Antibody Fv design against the sulfur carrier protein ThiS

The target is the sulfur carrier protein ThiS from Actinomycetota.

Target sequence: MRVTINGSPREVPDGTTVAQAVRILTTATTGVAVALNDEVVTRGSWDTTALGDSDRVEVLTAVQGG

Starting Fv, numbered sequentially along each chain: VH: QVQLVQSGAEVKKPGESLKISCKGSGYDFDMIDVGWVRQKPGKGLEWVGIIFPAFSKTRYSPSFQGLVTFSADKSSSTAYLQWSSLQASDTAIYYCARESDDDNNWGMDVWGQGTTVTVSS VL: QSVLTQPPSASGTPGQRVTISCSGGSSNIGRYSVNWYQQLPATAPKLLIYNNNKRPSGVSDRFSGSKSGTSASLAISGLQSVDEADYFCAALGDRGKTALFGGGTKLTVL

The predicted pose of the binder on its target:
Amino acid sequence: MRVTINGSPREVPDGTTVAQAVRILTTATTGVAVALNDEVVTRGSWDTTALGDSDRVEVLTAVQGG
Amino acid sequence: QVQLVQSGAEVKKPGESLKISCKGSGYDFDMIDVGWVRQKPGKGLEWVGIIFPAFSKTRYSPSFQGLVTFSADKSSSTAYLQWSSLQASDTAIYYCARESDDDNNWGMDVWGQGTTVTVSS
Amino acid sequence: QSVLTQPPSASGTPGQRVTISCSGGSSNIGRYSVNWYQQLPATAPKLLIYNNNKRPSGVSDRFSGSKSGTSASLAISGLQSVDEADYFCAALGDRGKTALFGGGTKLTVL
């Protein structure tokens, strides 16, 4: 399926979760926040929230001074 | 060290407004969600809602929708809970807690000490 | 209504193993991880167990958690008087949008 992650188109397997999408962008275990179609996905629901076709994922990281 | 420090106890009358604070330190306040939890005297814990500073968004428990307002000031690393018109039934201890900053896990891993709010005539 | 149900009280003697149950449904415990919180008298809650069975740093291995289907259990082995507290289970509900707490269990050490 095709999704958008931080404004960039990507092909991902069907059944890809928010947790898996985060790991595409970062290995950081802290300081990461996620929204799916402008709705915040809490950390406790990342691995149970599946992406759908044409979903928009925004991943924010706490990269300071970089 | 990670900590949350809440504002002091409040004694109010019905109909008065109130804003209480929760200051975070020792972590990236802007990237970590802050939950609010109520505990009425002798009762259990009730989830009030959560604020997401990173996205400038809030989510309220259905039981509290329209009754309270959350806000945050990123520059002071402080979250706020406020009422426009207190009722006696708002008498409780109010805790803030941050969401766990570890792995793909829901959990409130650091709690403030609580703010006791007493509303009486 | 989606509610997490706990026994209101539990008791044991020093050295015993006690368990505290938490019952929910398919839309909360059946789908999302269970956490446990300990609240000592006149203190804020403390995260005791997360992700069903994991302990934060500094939590004794006498505490263990498990989950099966729509139910969860907290076990305390080698019961000590300092374990006397209220214990709350918690899980997400409403498609991960809300959090739920159990009603709490007051543990008495006899």

All structures and changes in binding described here are predictions, not measurements.

1. Heavy Phe55 goes to Tyr and heavy Asp102 to Gln. Phe55 lies against target Ala33, Val34, Ala35, Val40, Glu58 and Leu60, while Asp102 grazes target Thr29 and Arg43. The pair is predicted to diminish binding, so the starting design remains the reference, the best design so far. The variant has no reliable pose, so contacts cannot explain the loss.

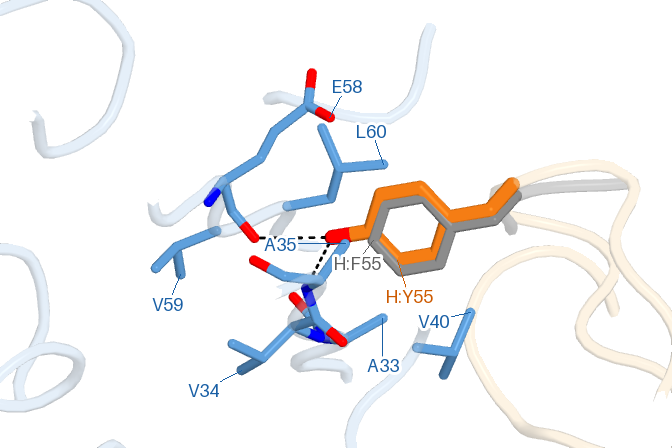
Heavy Phe55 to Tyr near target Ala33, Val40 and Leu60, with the old side chain gray, the new one orange and target residues blue. The close-ups each come from a single predicted structure, whose polar contacts are dashed; the discussion ignores those that don't recur across predictions.

2. Heavy Met31 to Phe is paired with heavy Phe55 to Tyr. Met31 rests on target Gly31, Val32, Leu60, Thr61 and Ala62, beside the patch under Phe55. This variant is predicted to bind far more weakly and is dropped. Its placement is uncertain, and neither change can be blamed alone.

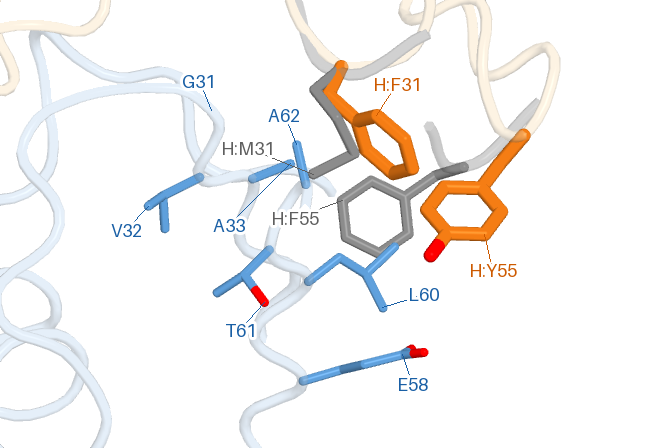
Heavy Met31 to Phe and Phe55 to Tyr, overlaid on the reference pose near target Val32, Ala33 and Leu60.

3. Heavy Asp102 goes to Gln and heavy Asp103 to Thr. Both aspartates only brush target Thr29 and Arg43. The changes are predicted to boost binding, and the variant becomes the reference. Gln102 stays peripheral, but Thr103 packs against target Thr29, Val32 and Trp46, hydrogen bonds to target Arg23, and pairs backbone to backbone with Thr29. Light Arg31 also gains a hydrogen bond to the backbone of target Thr48. A small, uncharged side chain probably suits this partly nonpolar site better than a carboxylate, though the two changes are not tested separately.

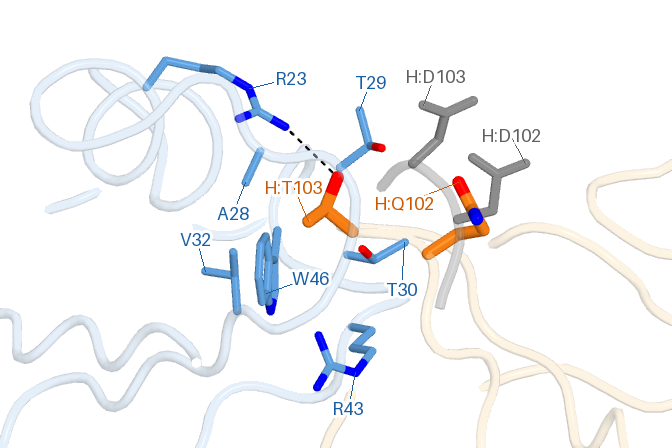
Heavy Asp102 to Gln and Asp103 to Thr, with target Arg23, Thr29, Val32, Arg43 and Trp46.

4. This step changes heavy Met31 to Phe and heavy Asn105 to Arg. Met31 contacts target Val32 and Leu60 through Ala62, and its backbone bonds to target Arg43; Asn105 skims target Arg43 and Gly44. The pair is predicted to be beneficial, and both changes enter the reference. Phe31 covers target Gly31 and Leu60 through Ala62, Arg105 hardly reaches Arg43, and the backbone of heavy Gln102 now bonds to that arginine. The flat ring may fit this surface better, but its share of the gain is unknown.

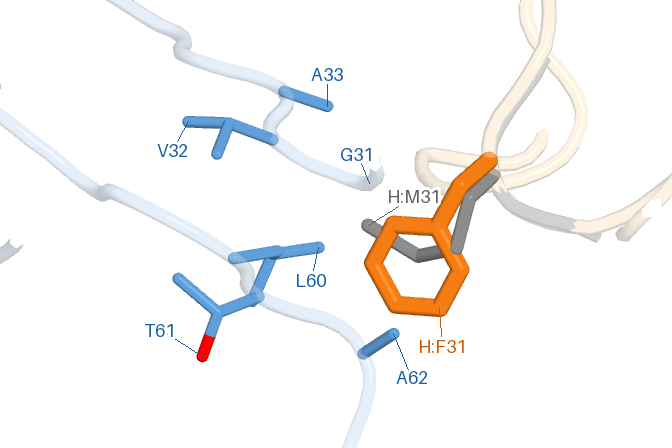
Heavy Met31 to Phe beside target Gly31, Leu60, Thr61 and Ala62.

5. Heavy Asp101 goes to Ser and heavy Thr103 to Met. Asp101 touches target Thr30 and bonds through its backbone to target Arg43, while Thr103 sits against target Thr29, Val32 and Trp46. The combination is expected to hurt binding greatly, and the reference stands. Ser101 keeps only the Thr30 contact. Met103 reaches target Val22, Arg23 and Trp46 but gives up the backbone bond to Thr29, and light Arg31 loses its bond to target Thr48. Methionine may be too long to let the loop sit closely.

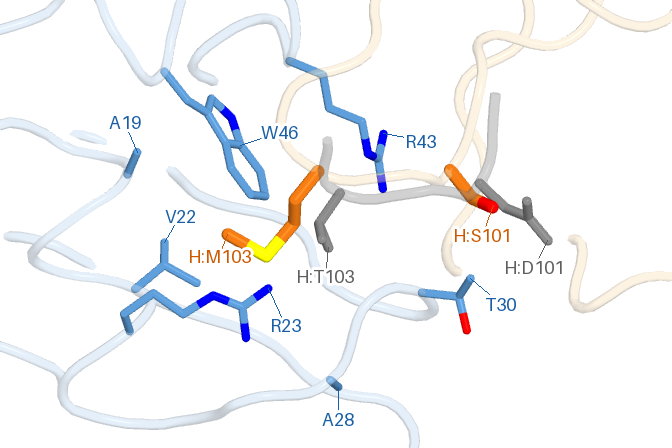
Heavy Asp101 to Ser and Thr103 to Met, with target Val22, Arg23, Thr30, Arg43 and Trp46.

6. Heavy Asp28 to Asn accompanies heavy Phe55 to Tyr. Asp28 just reaches target Ala62, and Phe55 covers the target strands around Ala33 and Leu60. The result is predicted to be neutral, and neither change is kept. Tyr55 retains most of the packing and adds hydrogen bonds to the backbone of target Ala33, Val34, Ala35 and Glu58. These may merely repay the cost of taking a hydroxyl out of water.

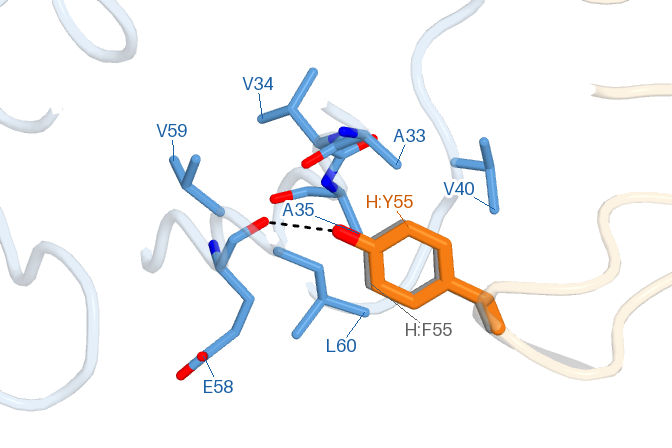
Heavy Phe55 to Tyr among target Ala33, Val34, Ala35, Glu58 and Leu60.

7. Heavy Asp101 and heavy Gln102 both change to Tyr. Each bonds through its backbone to target Arg43, and Asp101 also touches target Thr30. Binding is predicted to diminish sharply, so the reference is unchanged. No dependable pose emerges; adjacent bulky rings may crowd this part of CDR-H3.

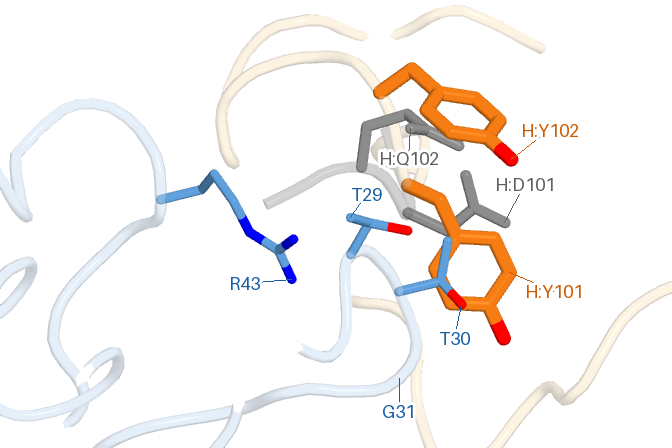
Heavy Asp101 to Tyr and Gln102 to Tyr, overlaid on the reference pose near target Thr30 and Arg43.

8. Heavy Lys57 goes to Arg and light Arg31 to Asn. Lys57 bonds to the backbone of target Asp38 and leans on target Val40; Arg31 bonds to the backbone of target Thr48. The pair is predicted to be strongly deleterious and is discarded. Arg57 preserves the lysine's contacts, whereas Asn31 scarcely meets Thr48. The shorter reach of asparagine is a plausible cause, although it is not isolated.

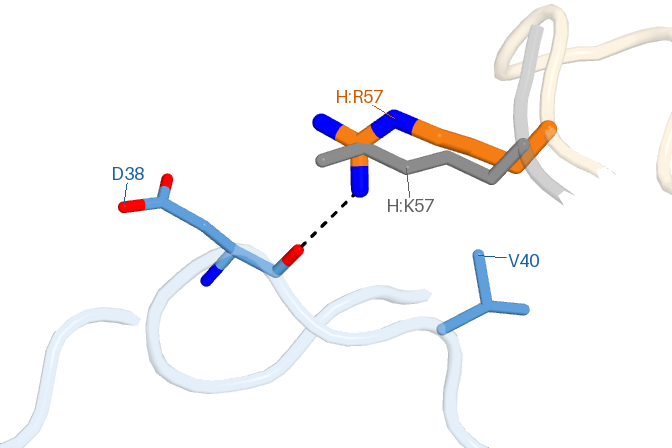
Heavy Lys57 to Arg beside target Asp38 and Val40.

9. Heavy Lys57 and heavy Gln102 both go to Glu. Lys57 contacts target Asp38 and Val40, and the Gln102 backbone bonds to target Arg43. The variant is predicted to bind more weakly and is not kept. The hydrogen bonds at both positions disappear, though Glu57 still touches Val40. A carboxylate cannot donate to a backbone carbonyl, and target Asp38 and Glu39 may also repel it.

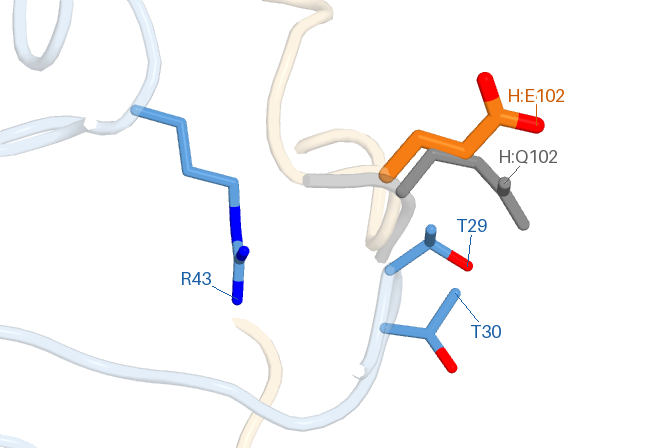
Heavy Gln102 to Glu near target Thr29, Thr30 and Arg43.

10. Heavy Phe55 to Tyr is combined with heavy Asp101 to Tyr. Phe55 lies on the target strands, while Asp101 meets target Thr30 and Arg43. Together they are expected to hurt binding severely, leaving the reference in place. The complex cannot be modelled with confidence. Since Tyr55 is tolerated in step 6, suspicion leans toward Tyr101, which also appears in step 7.

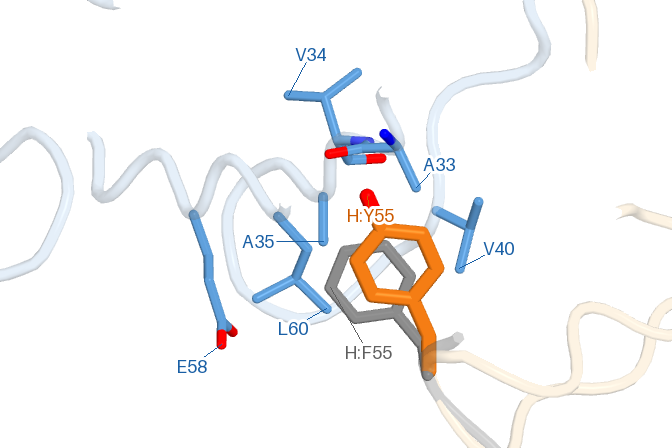
Heavy Phe55 to Tyr, overlaid on the reference pose near target Ala33, Val40 and Leu60.

11. Heavy Phe52 goes to Trp and heavy Thr103 to Met. Phe52 presses on target Val40 and Thr42, and Thr103 on target Thr29, Val32 and Trp46. Much weaker binding is predicted, and the variant is set aside. Both replacements add bulk, but without a trustworthy pose, crowding is only a guess.

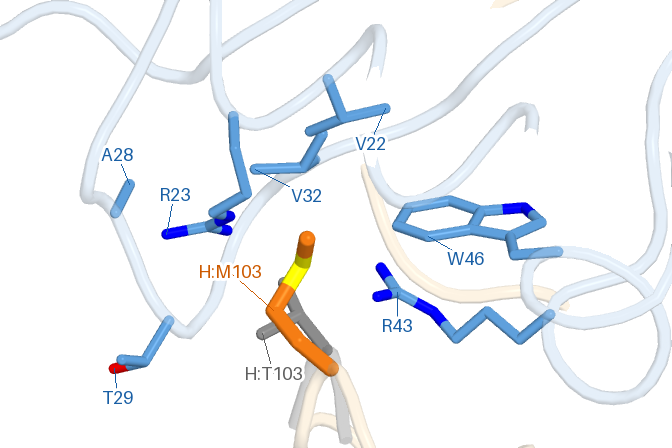
Heavy Thr103 to Met with target Val22, Arg23, Thr29 and Trp46.

12. Heavy Thr103 returns to Asp, and heavy Trp106 goes to Phe. Thr103 occupies its site by target Thr29 and Trp46, and Trp106 lies over target Gly44. The changes are predicted to diminish binding and are not adopted. Neither new residue holds a steady contact, and heavy Gln102 loses its bond to target Arg43, although heavy Phe31 gains target Val32 and Ala33. Aspartate probably prefers water to this site, and the smaller ring may fall short of Gly44.

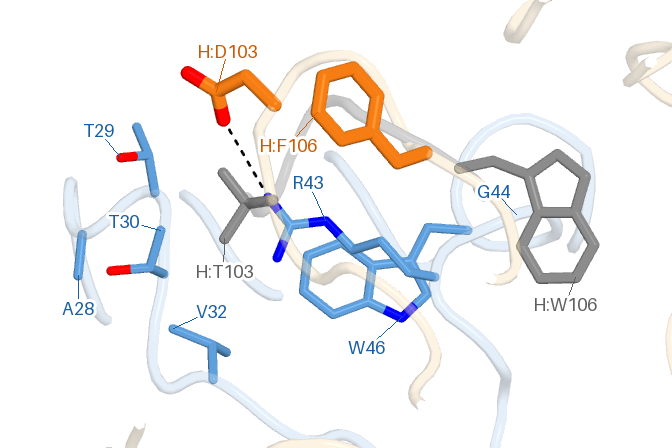
Heavy Thr103 to Asp and Trp106 to Phe, with target Thr29, Val32, Gly44 and Trp46.

13. Light Arg31 goes to Lys and light Tyr32 to Val. Arg31 bonds to the backbone of target Thr48, and Tyr32 rests on target Ser45. This pair is predicted to be highly deleterious, so the reference holds. The pose is unresolved and offers no explanation, but keeping the positive charge is evidently not enough here.

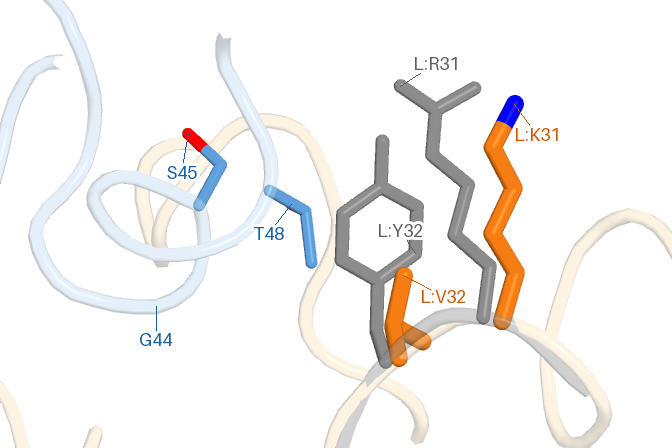
Light Arg31 to Lys and Tyr32 to Val, overlaid on the reference pose near target Ser45 and Thr48.

14. Heavy Asp101 to Ile comes with heavy Thr103 to Asp. Between them, the old residues engage target Thr29, Thr30, Val32, Arg43 and Trp46. The variant is predicted to bind far more weakly and is dropped. It has no reliable placement, perhaps because both changes disturb the grip of CDR-H3.

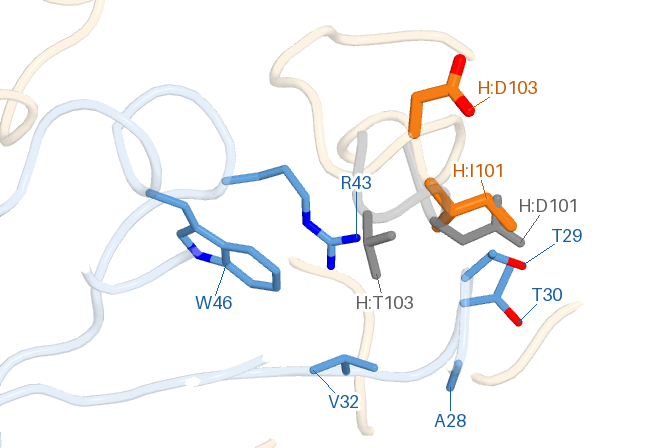
Heavy Asp101 to Ile and Thr103 to Asp, overlaid on the reference pose near target Thr29, Arg43 and Trp46.

15. Light Tyr32 goes to Phe and light Gly96 to Ser. Tyr32 touches target Ser45, and the Gly96 backbone bonds to target Thr42. These changes are expected to hurt binding badly, and neither is kept. Phe32 still meets Ser45, but Ser96 loses the Thr42 bond. The bonds from heavy Gln102 to target Arg43 and from light Arg31 to target Thr48 also vanish. Glycine may allow a close approach that a side chain prevents, though the missing tyrosine hydroxyl could matter too.

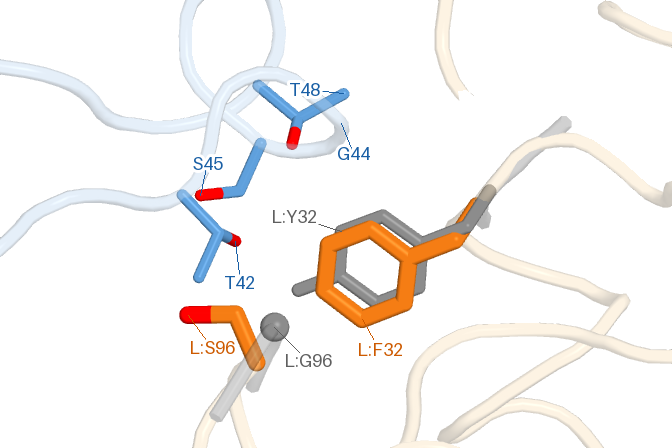
Light Tyr32 to Phe and Gly96 to Ser, with target Thr42, Ser45 and Thr48.

16. This step changes heavy Phe52 to His and heavy Arg59 to Asn. Phe52 contacts target Val40 and Thr42, and Arg59 bonds to the Val40 backbone. Binding is predicted to diminish greatly, and the reference stays. No pose is convincing, but histidine is less hydrophobic and asparagine much shorter, so either could loosen the hold on Val40.

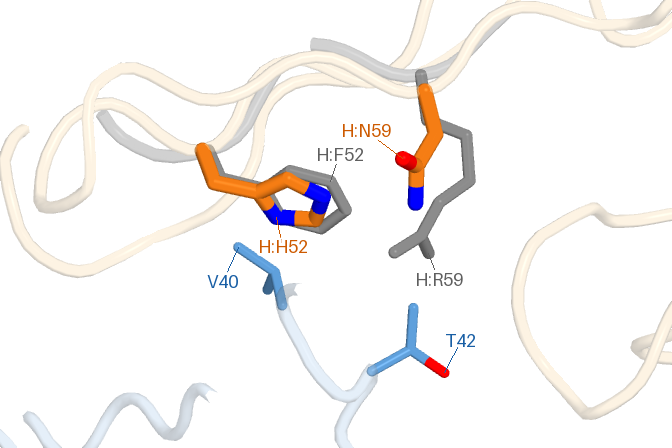
Heavy Phe52 to His and Arg59 to Asn beside target Val40 and Thr42.

17. Heavy Asp28 goes to Asn and heavy Pro53 to Leu. Asp28 grazes target Ala62, while Pro53 has no lasting target contact. The variant is predicted to bind more tightly and becomes the reference. Neither position gains contacts, but heavy Phe31 extends onto target Val32 and Ala33, and heavy Asp101 forms a salt bridge with target Arg43. The effect seems indirect, perhaps through loop shape. Asn28 also appears in neutral step 6, which suggests a role for Leu53 without establishing it.

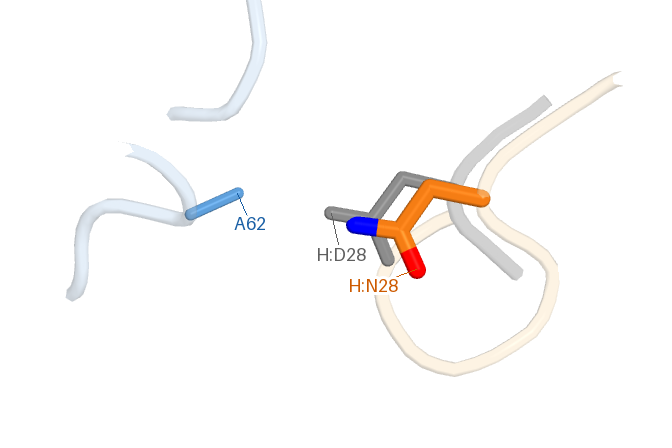
Heavy Asp28 to Asn near target Ala62.

18. Heavy Phe52 goes to Tyr and light Gly96 to Asp. Phe52 sits on target Val40 and Thr42, and the Gly96 backbone bonds to that same threonine. The pair is predicted to be strongly deleterious and is not carried forward. Tyr52 keeps Val40 and hydrogen bonds to Thr42, but Asp96 loses steady contact. The salt bridges from heavy Asp101 to target Arg43 and from light Lys97 to target Glu39 break. As in step 15, replacing glycine may displace CDR-L3.

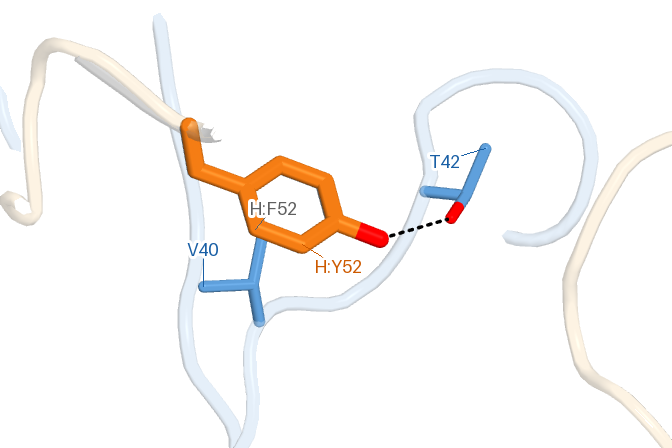
Heavy Phe52 to Tyr beside target Val40 and Thr42.

The best design is the reference from step 17, which has a confidently modelled interface and is predicted to bind far more tightly than the start. Its changes are all in the heavy chain: Asp28 to Asn, Met31 to Phe, Pro53 to Leu, Asp102 to Gln, Asp103 to Thr and Asn105 to Arg.

Final sequence: VH: QVQLVQSGAEVKKPGESLKISCKGSGYNFDFIDVGWVRQKPGKGLEWVGIIFLAFSKTRYSPSFQGLVTFSADKSSSTAYLQWSSLQASDTAIYYCARESDQTNRWGMDVWGQGTTVTVSS VL: QSVLTQPPSASGTPGQRVTISCSGGSSNIGRYSVNWYQQLPATAPKLLIYNNNKRPSGVSDRFSGSKSGTSASLAISGLQSVDEADYFCAALGDRGKTALFGGGTKLTVL

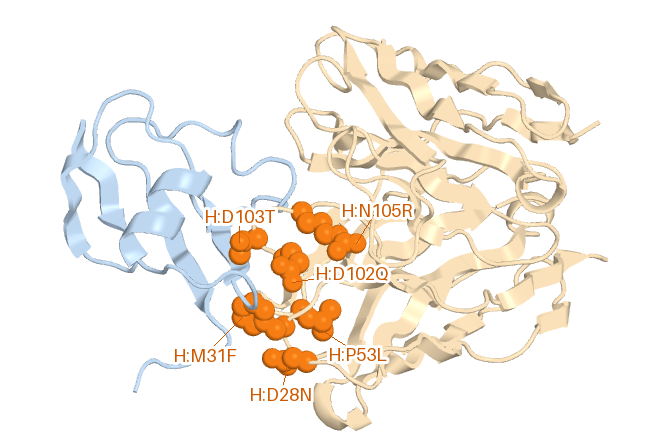
The final complex, with the target pale blue, the binder pale orange and side chains that differ from the start as orange spheres.

The predictions favor aromatic rings on the target's strands and neighboring loops: heavy Phe31 and Phe55 around target Ala33 and Leu60, heavy Phe52 on target Val40, and heavy Trp106 over target Gly44. In CDR-H3 they also favor an acidic heavy Asp101 near target Arg43 and a small, uncharged heavy Thr103 between target Thr29 and Trp46. Long basic side chains supply polar contacts, with heavy Lys57, heavy Arg59 and light Arg31 reaching the target backbone and light Lys97 pairing with target Glu39. Light Gly96 appears best left without a side chain.

Because every step pairs its changes, advice on single positions is an inference. The predictions disfavor bulk at heavy 101, Met or Asp at heavy 103, an acid at heavy 57, and replacement of heavy Phe52 or light Arg31. No variant with Tyr at heavy 52 or 55 is predicted to boost binding, even where it adds hydrogen bonds.